# An antibody Fv against a Cro/C1-type helix-turn-helix domain protein

## The starting interface

The starting design was an antibody Fv modelled against a Cro/C1-type helix-turn-helix domain protein. All structures and binding effects described here were computed, not measured in experiments.

Target sequence: MTTTYKKARLRAKLKLADASEIIGIDEKDLGRIEKGIVKPSLFILKRMAYKYRVTTDYLLGVQL

Starting design: VH: EVQLVQSGAEVKKPGSSVKVSCKASGYTLSSYAISWVRQAPGQGLEWMGVIVPIKDIINYAQKFQGRVTITADESTSTAYMELSSLRSEDTAVYYCARWSLPIDDSEIYWGQGTLVTVSS VL: NFMLTQPHSVSESPGKTVTISCTRSSGSIGIFGVQWYQQRPGSAPTTVIYENNKRQSGVPDRFSGSIDSSSNSASLTISGLKTEDEADYYCQSSGISNSDEVFGGGTKLTVL

The two are predicted to dock like this:
């Protein structure tokens, strides 16, 4: 099953290692976020949205 | 301009609950993060949790998971923090703060604090 | 998770400059970001610096924030010290997880 975090990364055409470098966290932690094991802080959520060029609503799965 | 006004001091018995209110003015409550932070007498600041109503984000510090509930009522522009199963070590001043949002203005504003005393 | 370490106290004379440090134990302090809060005795905290080096509205420009990547530390610098600057100062930063919001232990600034 592919989480919205992983979908956003794949949509941006980024490998896990490249995405982790851009976001500023290690690859293991980004992988845990993508697997739903760790919920990201508001700060990390903001960086993911900015770096992947998506909204925080998209990442959280909120439809308006 | 931006103001956070908290409910008055409370005295509680061990095992009970307390619900502290935080009324926001000068901005739209639902659009910004509200964090709750406490400070025991003579101690430092301790983060408890955050709510971002419009994003459906509610997060708690691990220490308080299962005892704290943070809510917001947009119609009254008021956020709430409820702490259950109170102990004497929960005696502290409780603050609300307009916290940093993921994509908005990151300026942080504090309420005046609410003293909660837990004693028999 | 991580820790933020501050000196317990610093002191300096009026008109002089003081620097308060905040060292992060793991993860880049500059990337995760740092806030600085001032708390006068008996009062609520107020925000001085957010996002490493941005001053909160109404804070004098004699307050500044900086990052030193080599020591993984942040600094709050107060120039032209005034007696009203005597307060406790806290740094704060975020971690990876939504439960990783951490304050430093606080620094008592005495203006002699």
């Amino acid at each position: 099953m592919t989480t919205t975090y992983k979908k956003a990364r794949l949509r941006a055409k980024l490998k896990l290692a490249d995405a982790s470098e851009i976001i500023g966290i290690d690859e293991k932690d980004l992988g845990r976020i993508e697997k739903g094991i760790v919920k990201p802080s508001l700060f990390i959520l903001k960086r993911m949205a900015y770096k992947y060029r998506v909204t925080t609503d998209y990442l959280l799965g909120v439809q308006l | 301009e931006v103001q956070l006004v908290q409910s008055g001091a409370e005295v509680k018995k061990p095992g009970s609950s307390v619900k502290v209110s935080c009324k926001a003015s000068g901005y739209t409550l639902s659009s910004y993060a509200i964090s709750w932070v406490r400070q025991a007498p003579g101690q430092g600041l301790e983060w408890m949790g955050v709510i971002v109503p419009i994003k459906d984000i509610i997060n708690y510090a691990q220490k308080f998971q299962g005892r704290v509930t943070i809510t917001a009522d947009e119609s009254t522009s008021t956020a709430y923090m409820e702490l259950s199963s109170l102990r004497s070590e929960d005696t502290a001043v409780y603050y609300c703060a307009r916290w940093s949002l993921p994509i908005d203005d990151s300026e942080i504003y504090w309420g005046q604090g609410t003293l909660v005393t837990v004693s028999s | 998770n991580f820790m933020l370490t501050q000196p317990h106290s610093v002191s300096e004379s009026p008109g002089k400059t003081v620097t308060i440090s905040c060292t992060r134990s793991s993860g880049s302090i500059g990337i995760f970001g740092v806030q600085w809060y001032q708390q006068r005795p008996g009062s609520a905290p107020t925000t001085v610096i957010y996002e490493n080096n941005k001053r909160q509205s109404g804070v004098p420009d004699r307050f500044s924030g900086s990052i030193d990547s080599s020591s993984n530390s942040a600094s709050l610098t107060i120039s032209g010290l005034k007696t009203e600057d005597e307060a406790d100062y806290y740094c704060q930063s975020s971690g990876i997880s939504n439960s990783d919001e951490v304050f430093g232990g606080g620094t008592k600034l005495t203006v002699l």

Numbering is sequential along each chain. Binder residues are marked heavy or light, and all others belong to the target.

In CDR-H2, heavy Val50, Val52 and Ile57 gathered around target Leu42, while heavy Lys55 hydrogen-bonded to Thr56 and formed a salt bridge with Asp57. CDR-L3 followed a target loop, with backbone hydrogen bonds from light Gly95 and Ile96 to Ser41 and from light Asn98 to Lys39. Light Ile31 lay against Gly24 and Arg47, light Phe32 covered Ile25 and Ile44, and light Glu51 paired with Lys46.

## The Lys39 loop and the adjoining helix

Candidate 1 was heavy P102R + light S97T. The proline had grazed Lys46, and the serine had skimmed the loop from Val38 to Ser41. Predicted binding was improved, and both mutations were carried forward. Light Thr97 rested on Val38, while heavy Arg102 only brushed Lys46 and Thr56. Elsewhere, heavy Ser31 gained a hydrogen bond to Asp57, heavy Ala33 met Leu42 and heavy Lys55 met Val62, although some packing on Leu60 and Lys39 was lost. The benefit may have come from this broader resettling.

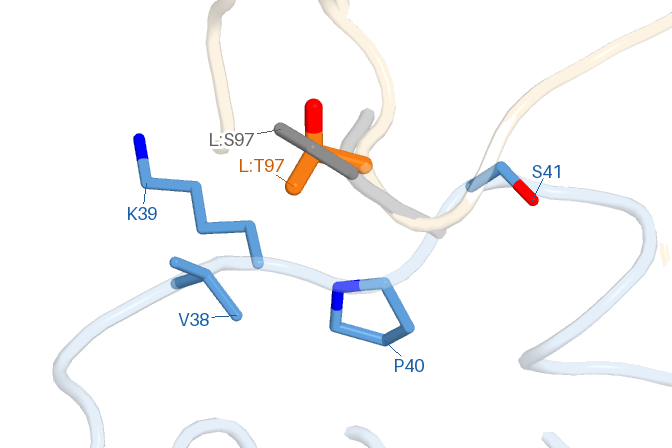
Light S97T, with the old side chain gray, the new one orange, and target Val38, Lys39, Pro40 and Ser41 blue. Here and below, any dashes link polar atoms that lie close in one sampled model; some don't hold up in repeat predictions, and the text doesn't count them.

Candidate 2 combined heavy I58T + light S99G. The isoleucine had bonded to Lys39 through its backbone, and the serine had no lasting target contact. Predicted binding was essentially unchanged, so neither mutation was kept. Heavy Thr58 made the same bond, which needs no particular side chain. Heavy Arg102 gained a backbone hydrogen bond to Lys46, while light Glu51 lost contact with Phe43.

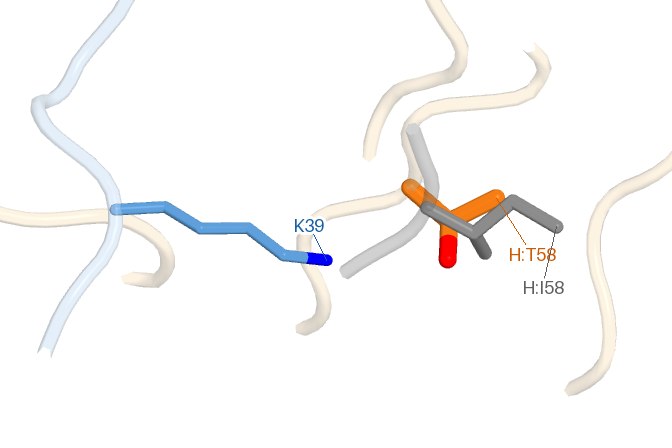
Heavy I58T beside target Lys39.

Candidate 3 carried heavy S31N + heavy A33F + heavy L101G + light S94D. Heavy Ser31 had bonded to Asp57, heavy Ala33 and Leu101 had packed against Leu42, and the latter's backbone had bonded to Thr56. Light Ser94 had brushed Ser41 and Phe43. Computed binding went down sharply, and the set was dropped. No reliable pose emerged. Crowding by phenylalanine and the loss of leucine packing around Leu42 are plausible but unconfirmed causes.

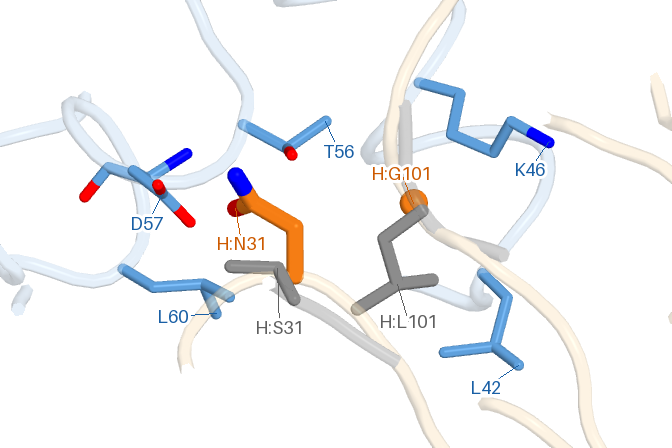
Heavy L101G + heavy S31N laid onto the earlier pose, with target Leu42, Lys46, Thr56, Asp57 and Leu60.

Candidate 4 was heavy I58T + light N98S, replacing the isoleucine whose backbone held Lys39 and an asparagine by then only loosely near Lys39, Pro40 and Ser41. The pair was computed to be favorable and became the best design so far. Heavy Thr58 kept the backbone bond, light Ser98 skimmed Lys39 through Leu42, and heavy Arg102 gained a backbone bond to Lys46. That bond had also appeared in candidate 2 without benefit, so the contacts do not readily explain the gain.

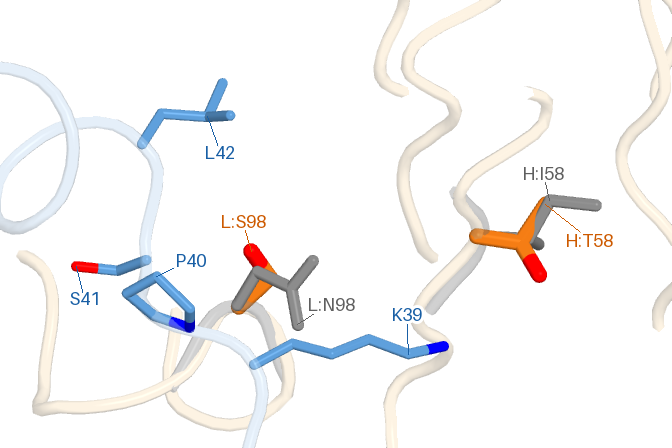
Light N98S + heavy I58T with target Lys39, Pro40, Ser41 and Leu42.

## The Gly24 and Ile25 patch and its surroundings

Candidate 5 introduced heavy R102L + light I31L + light F32L + light T97G. The arginine's backbone had bonded to Lys46, the isoleucine had touched Gly24, the phenylalanine had covered Ile25 and Ile44, and the threonine had bonded to the Lys39 backbone. Predicted binding was greatly reduced, and nothing was retained. The complex could not be modelled with confidence. Reshaping CDR-L1 while making CDR-L3 more flexible may have removed too much support.

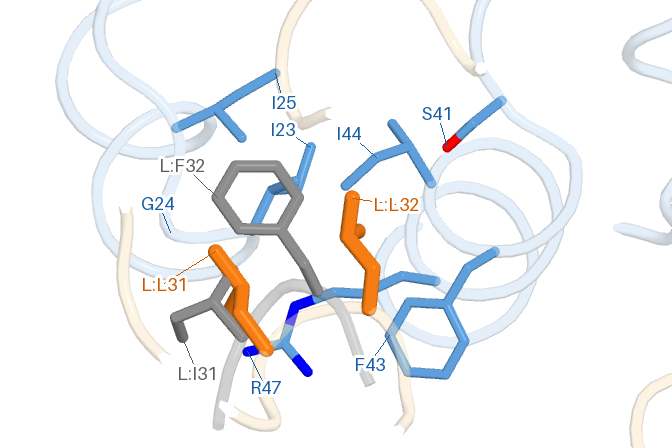
Light I31L + light F32L laid onto the earlier pose, near target Gly24, Ile25, Phe43, Ile44 and Arg47.

Candidate 6 was light I96Y + light S98Q. The isoleucine had leaned on Asp29 and paired backbones with Ser41, while the serine had skimmed Lys39 through Leu42. This pair was computed to be strongly unfavorable and was discarded. Yet light Tyr96 kept those contacts and added Ile25, and light Gln98 paired backbones with Lys39. The contacts leave the loss unexplained, though the bulky tyrosine may have strained the fit.

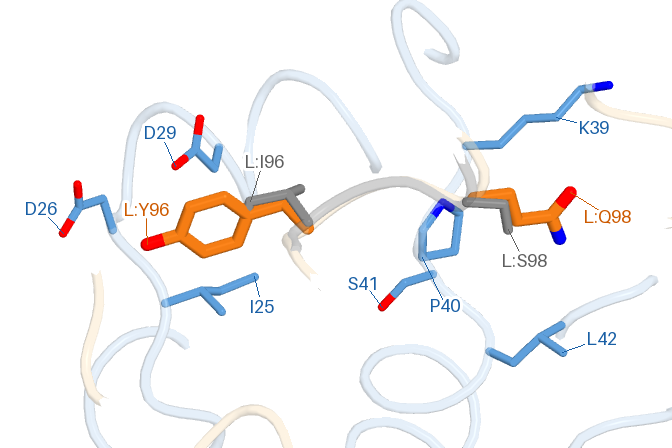
Light I96Y + light S98Q near target Ile25, Asp29, Lys39 and Ser41.

Candidate 7, heavy T58I + light S98L, replaced the threonine bonded through its backbone to Lys39 and the same loosely placed serine. Computed binding stayed about level, and candidate 4 remained the best design so far. Heavy Ile58 kept the bond. Light Leu98 paired backbones with Lys39 and packed against Lys39, Ser41 and Leu42, but heavy Arg102 lost its bond to Lys46, perhaps offsetting that gain.

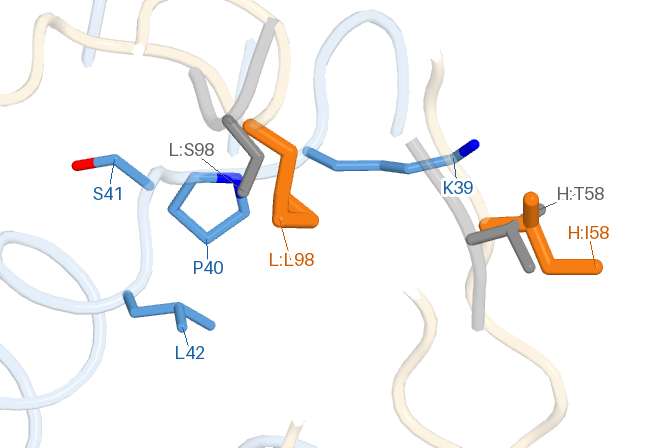
Light S98L + heavy T58I along target Lys39 through Leu42.

In candidate 8, heavy I103E + light I31D, the heavy isoleucine had rested on Ala49 and Tyr50 and the light one on Gly24. Computed binding went down, so the pair was left behind. Heavy Glu103 kept only Tyr50, while light Asp31 kept Gly24 and added a backbone hydrogen bond to Arg47. Carboxylates are costly to remove from water, and these largely nonpolar contacts probably offered little in return.

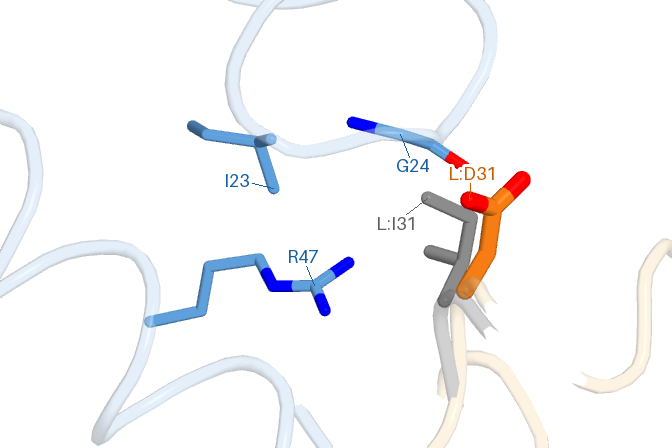
Light I31D with target Ile23, Gly24 and Arg47.

Candidate 9 brought together heavy R102L + light I31F + light T97S + light S98L. Beforehand, the arginine's backbone had held Lys46, the isoleucine had touched Gly24, the threonine had bonded to the Lys39 backbone, and the serine had lain loosely along Lys39 through Leu42. Predicted binding was improved, making this the best design so far.

Light Phe31 spread across Ile23, Gly24, Ile25, Phe43, Ile44 and Arg47, as light Phe32 shifted from Ile25 and Ile44 to Phe43. Light Leu98 repeated its contacts from candidate 7, while light Ser97 and heavy Ile57 loosened from Lys39. Heavy Leu102 kept the backbone bond to Lys46, and heavy Asp105 added another. An aromatic ring covering a hydrophobic patch is a likely contributor, but it was not tested alone.

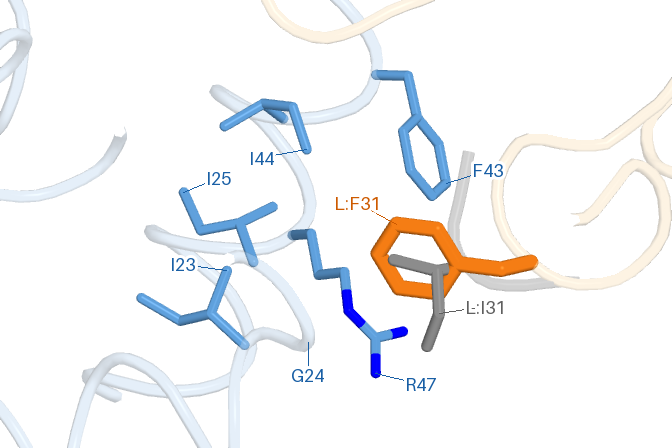
Light I31F among target Ile23, Gly24, Ile25, Phe43, Ile44 and Arg47.

## Around Leu42 and Phe43, and out to Val62

Candidate 10 was heavy I54Y + heavy D105E + light F32W + light S94I. The isoleucine had touched Val62, the aspartate's backbone had held Lys46, and the phenylalanine had packed against Phe43, which the serine grazed. Computed binding went down steeply, and the mutations were rejected. The Fv sat in a different pose: heavy Tyr54 bonded to Ser20 and lay on Gly24 through Asp26, heavy Glu105 brushed Arg32, light Trp32 met Lys46, and light Ile94 met Leu42. The larger side chains may not have fitted the earlier arrangement.

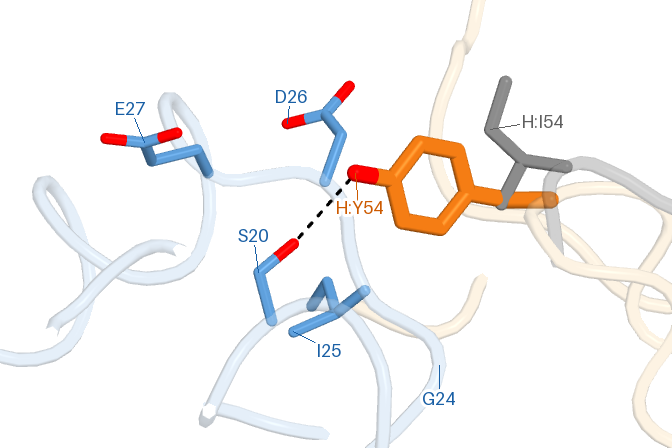
Heavy I54Y with the old binder laid onto the new pose, near target Ser20, Gly24, Ile25 and Asp26.

Candidate 11 made the mutations light I96V + light L98I. The isoleucine had contacted Ile25, Asp29 and Ile44, and the leucine Lys39, Ser41 and Leu42. There was no appreciable change in predicted binding, and candidate 9 stayed in place. Light Val96 lost Ile44 and light Ile98 packed only against Lys39, but both preserved their backbone pairing. Similar aliphatic side chains seemed to be tolerated here.

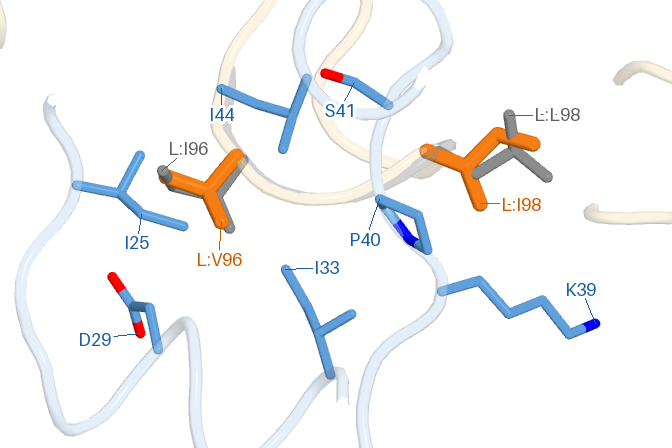
Light I96V + light L98I near target Ile25, Asp29, Lys39, Ser41 and Ile44.

Candidate 12 paired heavy I57L + light L98E. The isoleucine had been in faint contact with Lys39 and Leu60, while the leucine had paired backbones with Lys39 and packed along that loop. Predicted binding was much reduced, and neither was adopted. Heavy Leu57 reached Lys39 and light Ile96 added a backbone bond to Ser41, but light Glu98 lost both packing and backbone pairing. It formed no salt bridge with Lys39, so its charge probably went uncompensated.

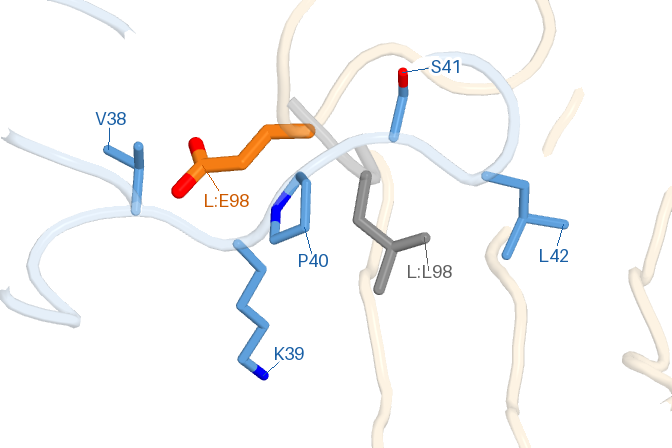
Light L98E beside target Val38 through Leu42.

Candidate 13 was heavy I57W + heavy I103D + light F31W + light L98W. The old residues had, respectively, grazed Lys39 and Leu60, rested on Ala49 and Tyr50, covered the Ile25 patch, and lined the Lys39 loop. The set was computed to be highly unfavorable and was not kept. Heavy Trp57 packed against Lys39, Pro40 and Leu60, but light Trp31 retained only Arg47, and heavy Asp103 and light Trp98 scarcely reached the target. Heavy Leu102, Asp105 and Ser106 all lost their bonds to Lys46. Excess bulk and a misplaced charge may both have contributed.

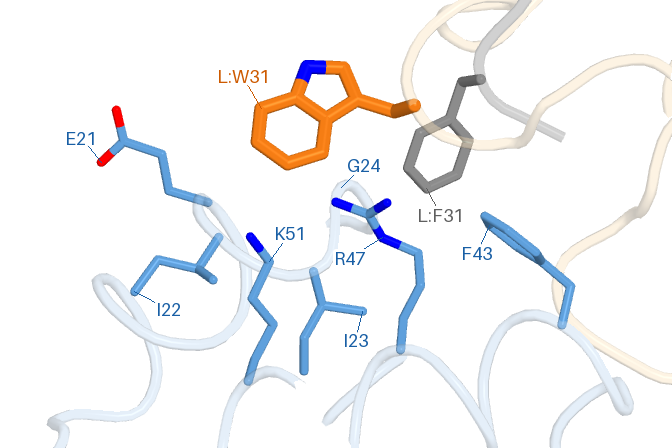
Light F31W near target Ile23, Gly24, Phe43 and Arg47.

Candidate 14, light F32I + light S94I, altered the phenylalanine packed against Phe43 and the serine just within its reach. Computed binding went far down, and the pair was set aside. With no dependable pose, the cause is uncertain, but branched side chains may have fitted poorly beside the Phe43 ring.

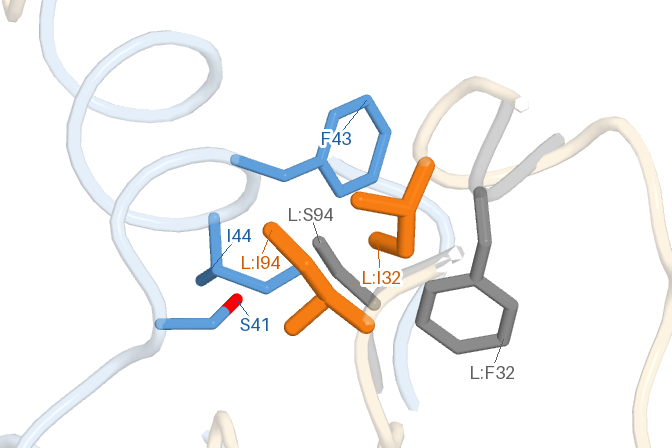
Light F32I + light S94I laid onto the earlier pose, with target Ser41, Phe43 and Ile44.

Candidate 15 combined heavy S31N + heavy I54K + light F32G + light L98G. The serine had bonded to Asp57, and the others had packed against Val62, Phe43 and the Lys39 loop, respectively. Predicted binding was heavily reduced, leaving the best design so far as it was. Heavy Lys54 kept Val62 and formed a salt bridge with Asp57, but heavy Asn31 lost steady contact. Light Gly32 hardly reached Phe43, and light Gly98 kept only its backbone pairing. Light Phe31 also lost Ile23 and Phe43, and heavy Asp105 released Lys46. These losses probably outweighed the new salt bridge.

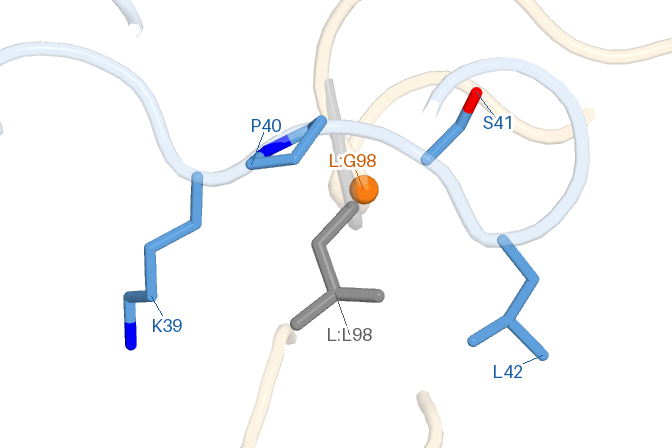
Light L98G with target Lys39, Pro40, Ser41 and Leu42.

Candidate 16 was heavy W99D + light S97T. The tryptophan had packed against Leu42, and the serine had skimmed Val38 through Ser41. The combination was computed to be very unfavorable and was dropped. Heavy Asp99 still touched Leu42, light Thr97 met Val38, and heavy Ile57 regained Lys39. Threonine had been tolerated in earlier designs, so trading a large ring for a charge beside Leu42 is the likelier cause, though it was not isolated.

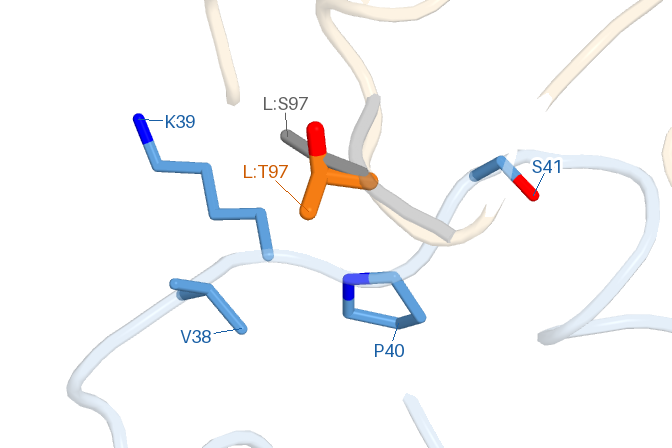
Light S97T alongside target Val38, Lys39, Pro40 and Ser41.

## The whole interface

Candidate 9 was the best design overall, with predicted binding greatly improved over the start and a confidently modelled interface. Its net mutations were heavy I58T + heavy P102L + light I31F + light N98L.

Final design: VH: EVQLVQSGAEVKKPGSSVKVSCKASGYTLSSYAISWVRQAPGQGLEWMGVIVPIKDITNYAQKFQGRVTITADESTSTAYMELSSLRSEDTAVYYCARWSLLIDDSEIYWGQGTLVTVSS VL: NFMLTQPHSVSESPGKTVTISCTRSSGSIGFFGVQWYQQRPGSAPTTVIYENNKRQSGVPDRFSGSIDSSSNSASLTISGLKTEDEADYYCQSSGISLSDEVFGGGTKLTVL

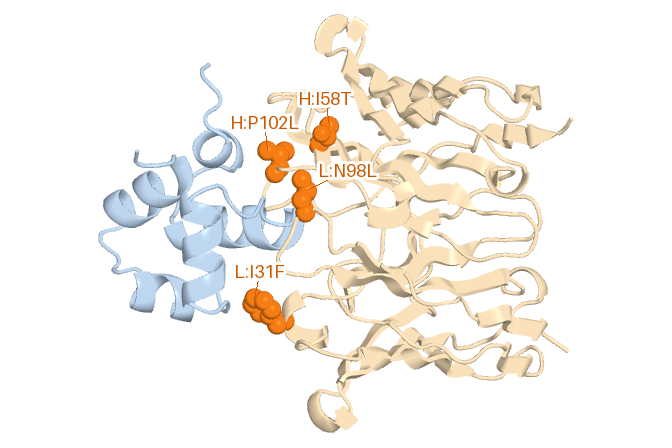
The final complex, with the target pale blue, the binder pale orange, and side chains that differ from the start as orange spheres.

The predictions favor well-fitted hydrophobic packing supported by backbone hydrogen bonds, although mutations came in groups and individual preferences remain inferences. On the light chain, they favor phenylalanine at 31 over the target's Ile23, Ile25 and Ile44 patch, and phenylalanine at 32 against Phe43. Medium aliphatic side chains suit light 96 and 98, whose backbones pair with Ser41 and Lys39, though serine also served at light 98.

On the heavy chain, they favor alanine at 33 and tryptophan at 99 around target Leu42, isoleucine at 103 on Ala49 and Tyr50, and serine at 31 toward Asp57, with CDR-H3 placed to hydrogen-bond to Lys46 and Thr56. Heavy 58 and 102 bonded through their backbones and accepted different side chains.

The predictions argue against acidic residues at heavy 99 and 103 or light 31 and 98, larger residues at light 94, large rings at light 96 and 98, tryptophan at light 31, and replacing light Phe32. Each appeared only in candidates whose computed binding went down.